# Fitting a minibinder to a biotin/lipoyl-binding protein

The starting design was a 64-residue minibinder with four strands followed by a helix, and it had no reliably predicted position on its target, a biotin/lipoyl-binding protein from a Schekmanbacteria bacterium. All structures and binding changes here came from a computed assessment of each variant's interface, not from measurement.

Target sequence: MGYIAFHKDKEYKIDVKEVEGNKYLVELNGKKLEVDLVHSEHSLYSLIINGKSYEVNLTGRNGECSIHINGIHYSINVINEKKKAKIRRSSLEQAEGKQEIKSSMPGKVIKVLVKEGDEVNEGQGLLILEAMKMENEITSPKKGKVISIEVKEGETIEGDVKLLTIE

Starting binder sequence: SNEYAFQLTKLDDGGYRLMGLARRKNKKSTATMVPDLYLDADADDDDIQDMYQAGRDLADELLN

Folding the sequences together gives this model.
Amino acid sequence: MGYIAFHKDKEYKIDVKEVEGNKYLVELNGKKLEVDLVHSEHSLYSLIINGKSYEVNLTGRNGECSIHINGIHYSINVINEKKKAKIRRSSLEQAEGKQEIKSSMPGKVIKVLVKEGDEVNEGQGLLILEAMKMENEITSPKKGKVISIEVKEGETIEGDVKLLTIE
Amino acid sequence: SNEYAFQLTKLDDGGYRLMGLARRKNKKSTATMVPDLYLDADADDDDIQDMYQAGRDLADELLN
């Protein structure tokens, strides 16, 4: 599986294959390495690379890595190269004027927290929707006025349905 | 420690859409919606598993 690591703005291309439970074949910028890795405890790992042993203290999450080896600190960011361009995200674009509030998933309207004509602030709760057995709060993306409400408490809605409009 | 609920949907063009909710495990609070994630129709099983992981990572970022 391919990754890109960044250290001091330098880029390193990495491919990792598990061979056995503790053993990995690593390709780093085209150079092949055999790595034996064991998790000791907490943030401590033992690495063997080309017969040399290293004790590594690794902390961080989601690809942001703080690494200590032999008293030297490294700050490294790692991303999955394969997913860099494949996975797309939806984004909410802040828009002037009318904003239609929709739910992407079907659910049941548990509570409507506002009325038509109400002034609302950014982040203010508008309604509570039960989806996938969880109650989730739908909030306003901006300050504005509730122009219309298309749903009622107790109503079951389909996905991608307009719930209300803020202006 | 967060809780996640994801739903994978196959789109008309053969692609995939991942919808998700997340909340902190020790809370009775309402969940938050995770932004939708998409894959093209040429995605394989590994790509789909990676999309679930990306969804959890994004949810963790939103919840801190």

Each trial made two mutations in the template, meaning the best binder up to that point.

## The binder's sheet and helix

Trial 1 put tyrosine in place of the binder's Phe6 and tryptophan in place of Leu39, and was predicted to be neutral. Enlarging these side chains on the first and fourth strands left the docking uncertain, and the template stayed unchanged.

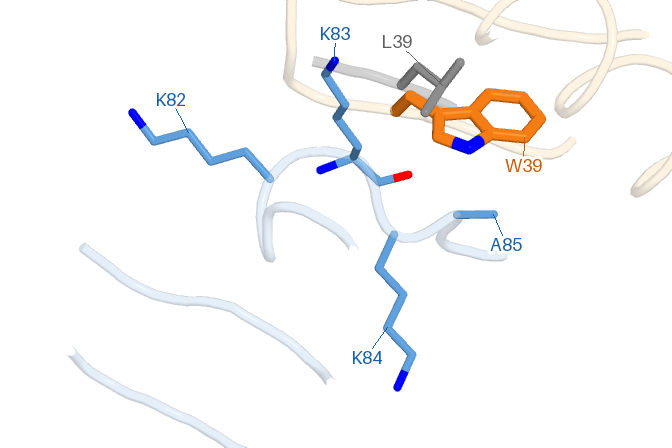
Tryptophan (orange) in place of Leu39 (gray), with the old binder overlaid on the new pose and target Lys82, Lys83, Lys84 and Ala85 in blue. These views use one predicted model apiece and draw its polar contacts as dashes; only those that persist from model to model count as bonds in the text.

Trial 2, with isoleucine in place of both Arg17 and Ala31, came out behind in the prediction. Isoleucine generally suits strands, but adding it to the second and third produced no defined interface.

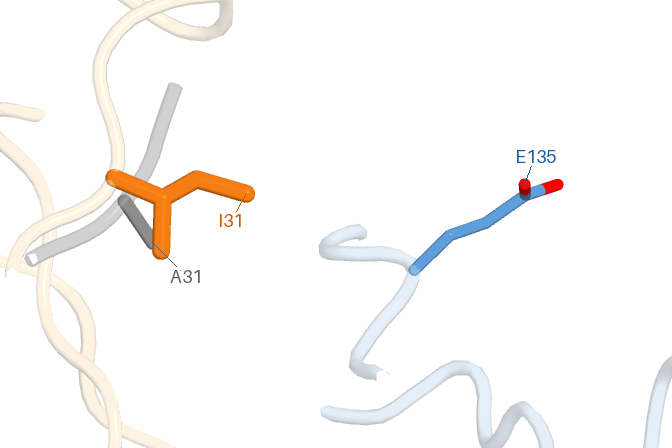
Isoleucine in place of Ala31, old and new binders overlaid, with target Glu135.

Trial 3 placed tryptophan in place of Asp50 and tyrosine in place of Leu58. Predicted affinity was about the same. Aromatic rings offer broad surfaces for packing, yet these two on the helix did not settle the binder onto the target, and neither was kept.

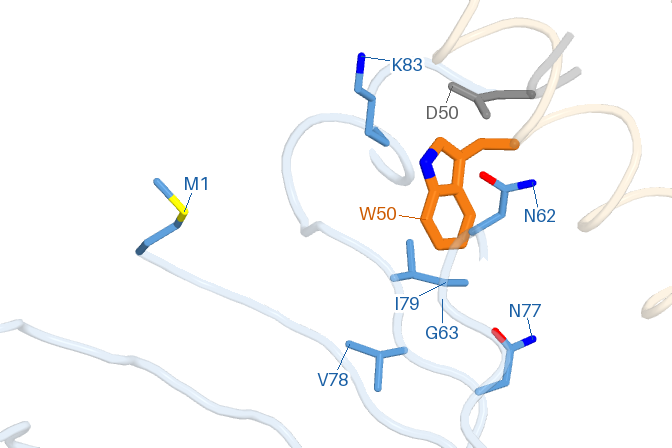
Tryptophan in place of Asp50, with target residues including Asn77, Ile79 and Lys83.

In trial 4, aspartate in place of Ala31 and valine in place of Tyr38 were expected to reduce affinity. Aspartate is a poor strand former and valine offers less surface than tyrosine, so either could have contributed, though no dependable contacts were available to check.

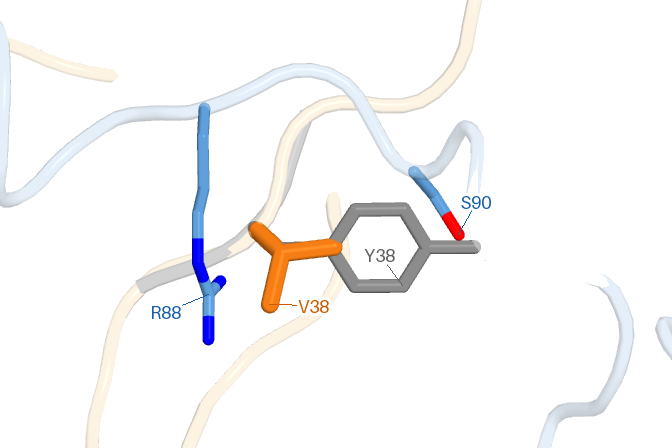
Valine in place of Tyr38, binders overlaid, with target Arg88 and Ser90.

Trial 5 introduced proline in place of both Met19 and Thr30, a pair predicted to be deleterious. The placement remained unresolved. Proline lacks the backbone amide hydrogen used in strand pairing, so it may have disturbed the second strand at position 19.

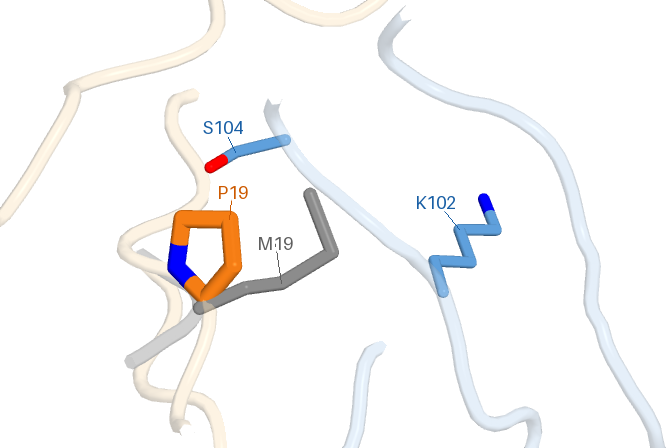
Proline in place of Met19, binders overlaid, with target Lys102 and Ser104.

With serine in place of Asp36 and alanine in place of Leu37, trial 6 had lower predicted affinity. It removed a charge and a hydrophobic side chain where a loop entered the fourth strand, but the docking was too uncertain to show which mattered.

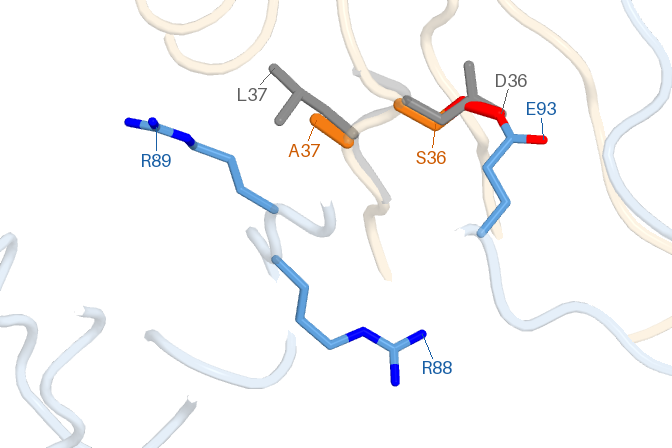
Serine in place of Asp36 and alanine in place of Leu37, binders overlaid, with target Arg88, Arg89 and Glu93.

Trial 7 combined proline in place of Met19 with isoleucine in place of Met33 and fell behind in the prediction, again without a settled position. Sharing Pro19 with trial 5 made strand disruption a plausible cause, although that proline was never tested alone.

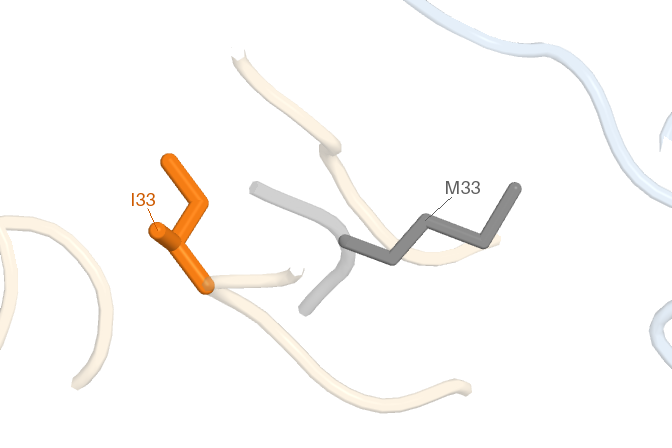
Isoleucine in place of Met33, binders overlaid, with no target residue near enough to draw.

Trial 8, alanine in place of Arg23 and valine in place of Ala31, was predicted to be deleterious. One strand lost a long, charged side chain while the next gained a branched one. No reliable contacts explained the result.

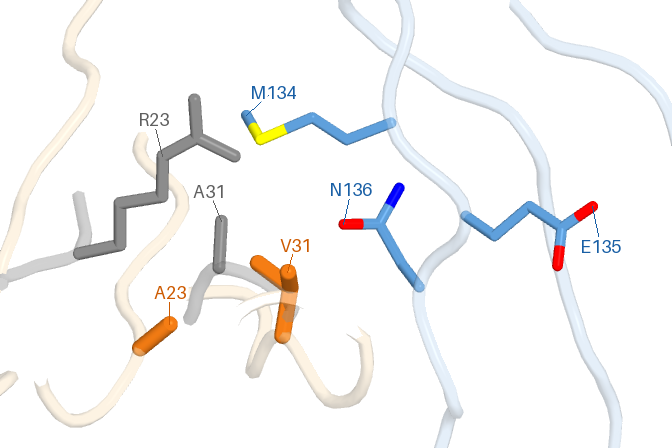
Valine in place of Ala31 and alanine in place of Arg23, with target Met134, Glu135 and Asn136.

In trial 9, isoleucine in place of Met33 and histidine in place of Asp36 lowered predicted affinity. A flexible side chain became stiffer and a loop lost its negative charge, but with the interface still undefined, the cause stayed open.

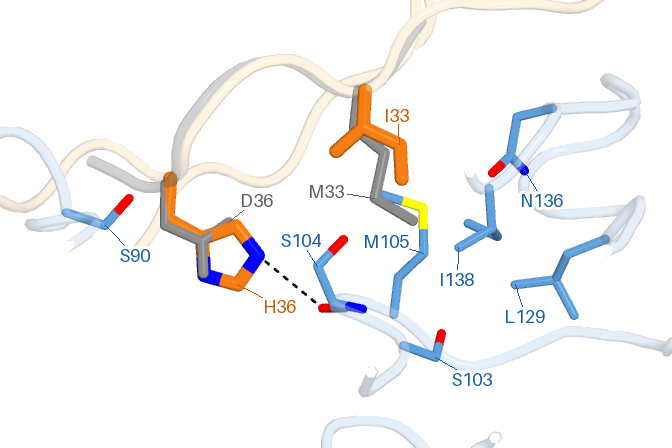
Histidine in place of Asp36 and isoleucine in place of Met33, with target residues including Ser90, Ser104, Met105 and Ile138.

Trial 10 used valine in place of Ala5 and arginine in place of Met51, and was expected to reduce affinity. Charging a hydrophobic helix position may have been costly, an inference from chemistry alone, since neither binder docked convincingly.

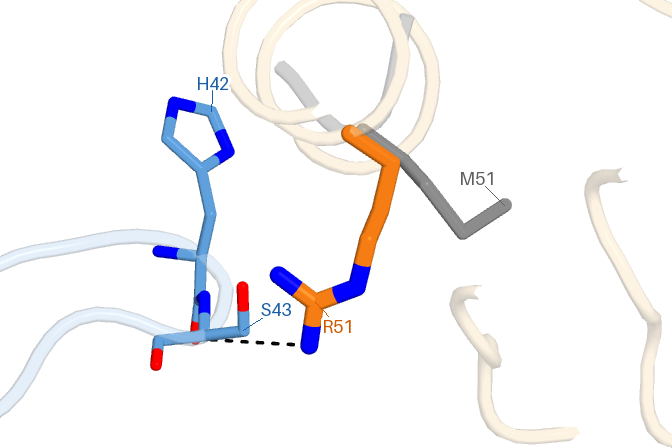
Arginine in place of Met51, binders overlaid, with target His42 and Ser43.

Trial 11 put leucine in place of Met19 and glutamate in place of Ala31. It came out behind in the prediction, with no trustworthy contacts to say why. Hydrophobic and acidic replacements for Ala31 had now fared alike, suggesting a preference for a small residue, although each had come with another mutation.

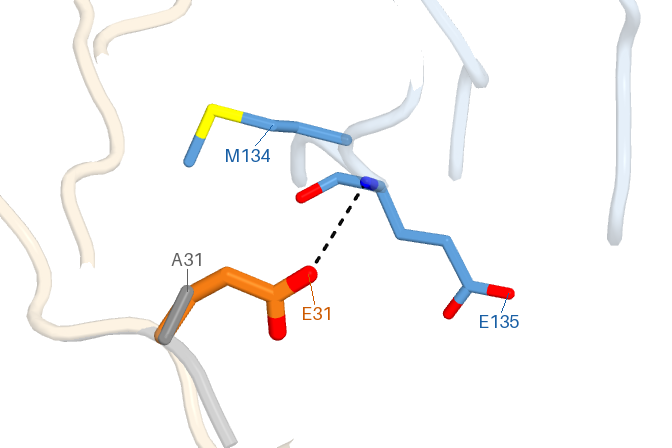
Glutamate in place of Ala31, binders overlaid, with target Met134 and Glu135.

For trial 12, tryptophan in place of Tyr38 and serine in place of Asp57 were predicted to be neutral. A larger ring on the fourth strand and one less charge on the helix left the placement ambiguous. The starting design remained the template.

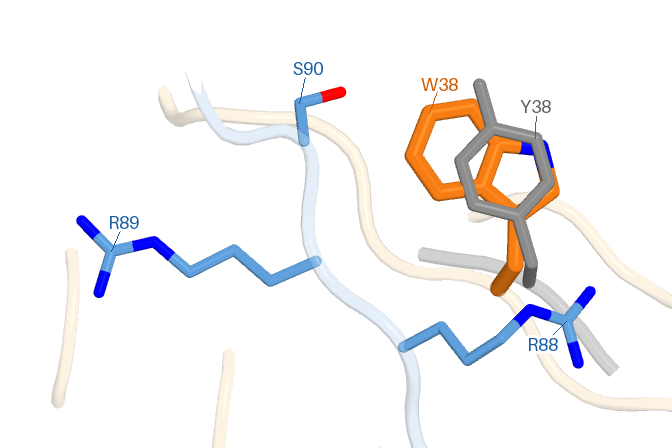
Tryptophan in place of Tyr38, with target Arg88, Arg89 and Ser90.

## The helix face and the middle strands

Trial 13 put leucine in place of Gln53 and isoleucine in place of Asp57. The pair was predicted to be beneficial, and this variant became the template. Where there had been no dependable contacts, Leu53 now rested against target Gly63, Glu64, Asn77 and Ile79, and Ile57 against target Phe6, Asn77 and Ile79.

These binder positions lay one turn apart on the same helix face. Exchanging polar for aliphatic side chains probably let that face cover target Phe6 and Ile79 without burying a charge. Serine at position 57 had brought no predicted gain in trial 12, hinting that removing the charge was not enough, but neither new residue could be credited alone.

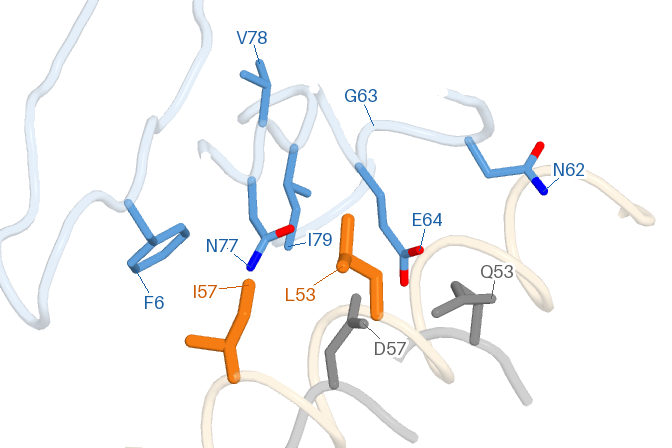
Leucine in place of Gln53 and isoleucine in place of Asp57, with target residues including Phe6, Gly63, Glu64, Asn77 and Ile79.

Trial 14 introduced alanine in place of Leu21 and arginine in place of Thr30. Predicted affinity was higher, and both were carried forward. On the second strand, Leu21 had lain against target Met105, Ala131, Met132, Met134 and Asn136, whereas alanine only grazed the last three. In the loop, Thr30 had scarcely reached target Glu135 and Glu137, whereas arginine leaned on target Ile128 and formed a salt bridge with Glu135.

The binder's Met33 also gained packing against target Leu129 and Ile138. Arginine's reach and charge suited the acidic target strand, and the smaller residue at position 21 may have let the sheet settle differently. The gains may also simply have outweighed the loss of leucine's packing.

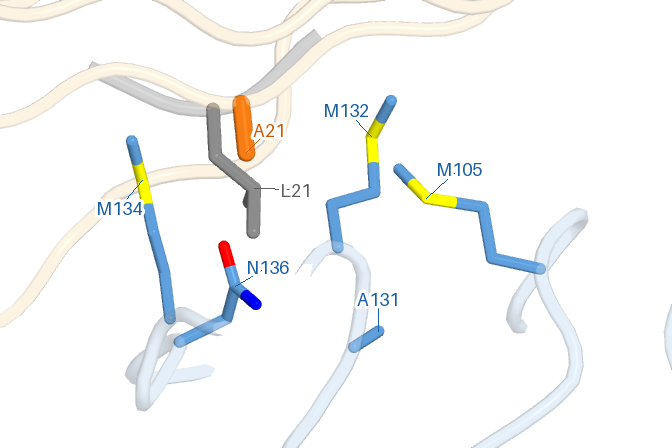
Alanine in place of Leu21, with target Met105, Ala131, Met132, Met134 and Asn136.

## The fourth strand, its loop and the helix

Trial 15 placed lysine in place of both Leu39 and Leu53, and was expected to reduce affinity. Leu39 had sat against target Lys86 and Ile87, but the binder shifted, leaving Lys39 just brushing target Gly60 and Arg61. Lys53 found no consistent partner where leucine had covered target Gly63, Glu64 and Asn77.

The shift also cost the binder's Asp36 its backbone hydrogen bond with target Ser90, and Leu37 its packing against target Ile87 and Arg89. Lysine probably fitted poorly at these packing positions, perhaps also being repelled by target Lys86.

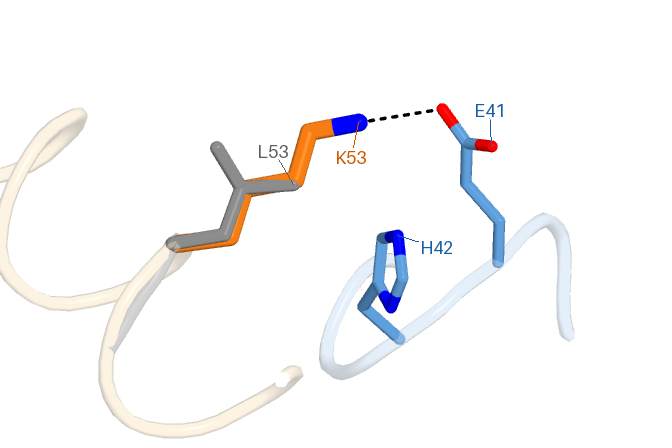
Lysine in place of Leu53, binders overlaid, with target Glu41 and His42.

In trial 16, glutamine in place of Asp40 and arginine in place of Glu61 came out behind in the prediction. Asp40 had formed a salt bridge with target Arg88, which neutral glutamine hardly touched. On the helix, Arg61 replaced a glancing contact with target Phe6 by packing and a salt bridge with target Glu11. The new ion pair apparently did not make up for the old one, so the template was retained.

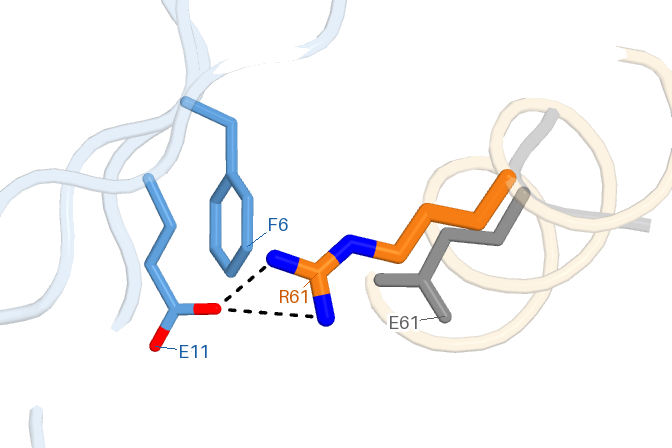
Arginine in place of Glu61, with target Phe6 and Glu11.

Trial 17 paired glutamine in place of Asp40 with arginine in place of Leu58. Predicted affinity was far lower. In the template, Asp40 had paired with target Arg88 and Leu58 had pressed against target Arg89, but the variant could no longer be placed reliably. Since trial 16 shared Gln40, the steeper fall suggested repulsion between Arg58 and target Arg89, though Arg61 might also have cushioned the earlier loss.

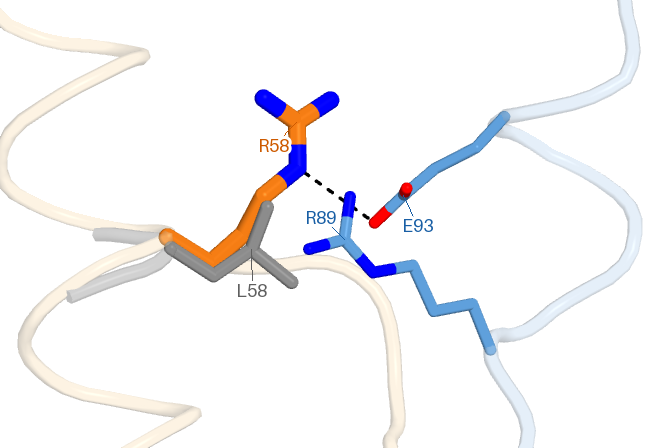
Arginine in place of Leu58, with target Arg89 and Glu93.

Trial 18 put glutamate in place of Asp46 and alanine in place of Asp50. It was expected to enhance affinity greatly, and both mutations were kept. Asp46 had only skimmed target Lys83, while the longer glutamate lay against it and formed a salt bridge. Position 50 gave up its own salt bridge to that lysine and packed against it as alanine.

Elsewhere, the binder's Asp44 gained a salt bridge with target Lys83, Asp47 gained packing against target Lys86, and Arg56 against target Glu64. Together the mutations may have let the lysine's hydrocarbon stem lie over alanine while its charged tip reached the acids near the start of the helix.

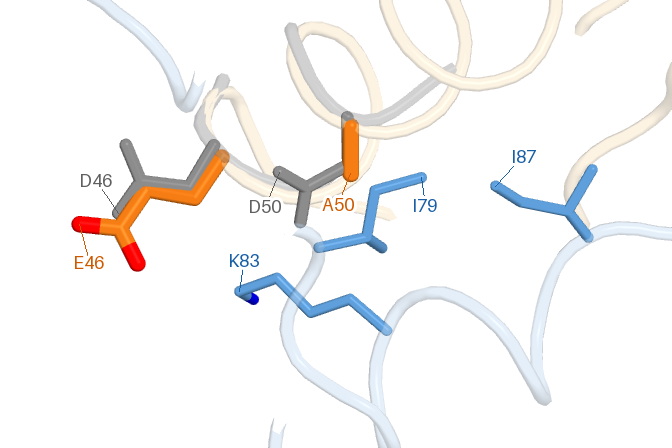
Alanine in place of Asp50 and glutamate in place of Asp46, with target Ile79, Lys83 and Ile87.

## The whole interface

The best design was that of trial 18, carrying Ala21, Arg30, Glu46, Ala50, Leu53 and Ile57. It came out far ahead of the start in the prediction, with a confidently modelled interface.

Final binder sequence: SNEYAFQLTKLDDGGYRLMGAARRKNKKSRATMVPDLYLDADADDEDIQAMYLAGRILADELLN

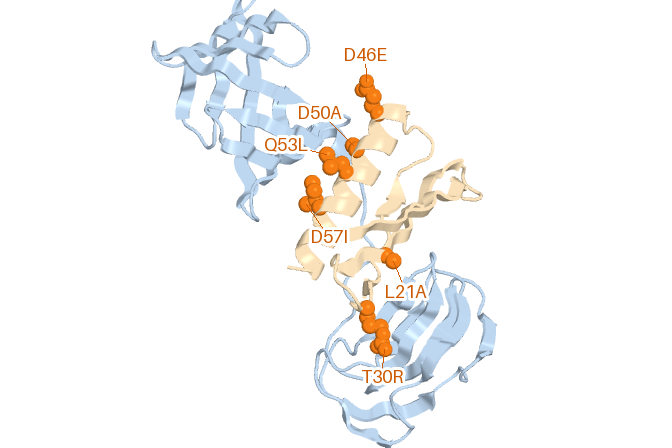
The final complex, with the target in pale blue, the binder in pale orange and side chains that differ from the start as orange spheres.

On the binder's helix, the predictions favored aliphatic side chains at positions 53 and 57, over the target patch around Phe6, Asn77 and Ile79. They favored acids at 44, 46 and 47 around target Lys83, with a small residue at 50, and an acid at 40 for target Arg88. Hydrophobic Leu37, Leu39, Met51 and Leu58 covered target Lys86, Ile87 and Arg89, while the backbones of binder Asp36 and Tyr38 paired with target Ser90 and Arg88.

On the middle strands, they favored alanine at 31, whose backbone paired with target Glu135 and Glu137, and a long positive side chain at neighboring position 30, accompanied by alanine at 21. The binder's Met19 and Met33 supplied flexible packing around target Met105.

The predictions disfavored variants with positive charge at binder positions 39, 51, 53 or 58, a neutralized Asp40, proline at 19 or a larger residue at 31. Because every mutation came with a partner, each of these preferences remained an inference from pairs.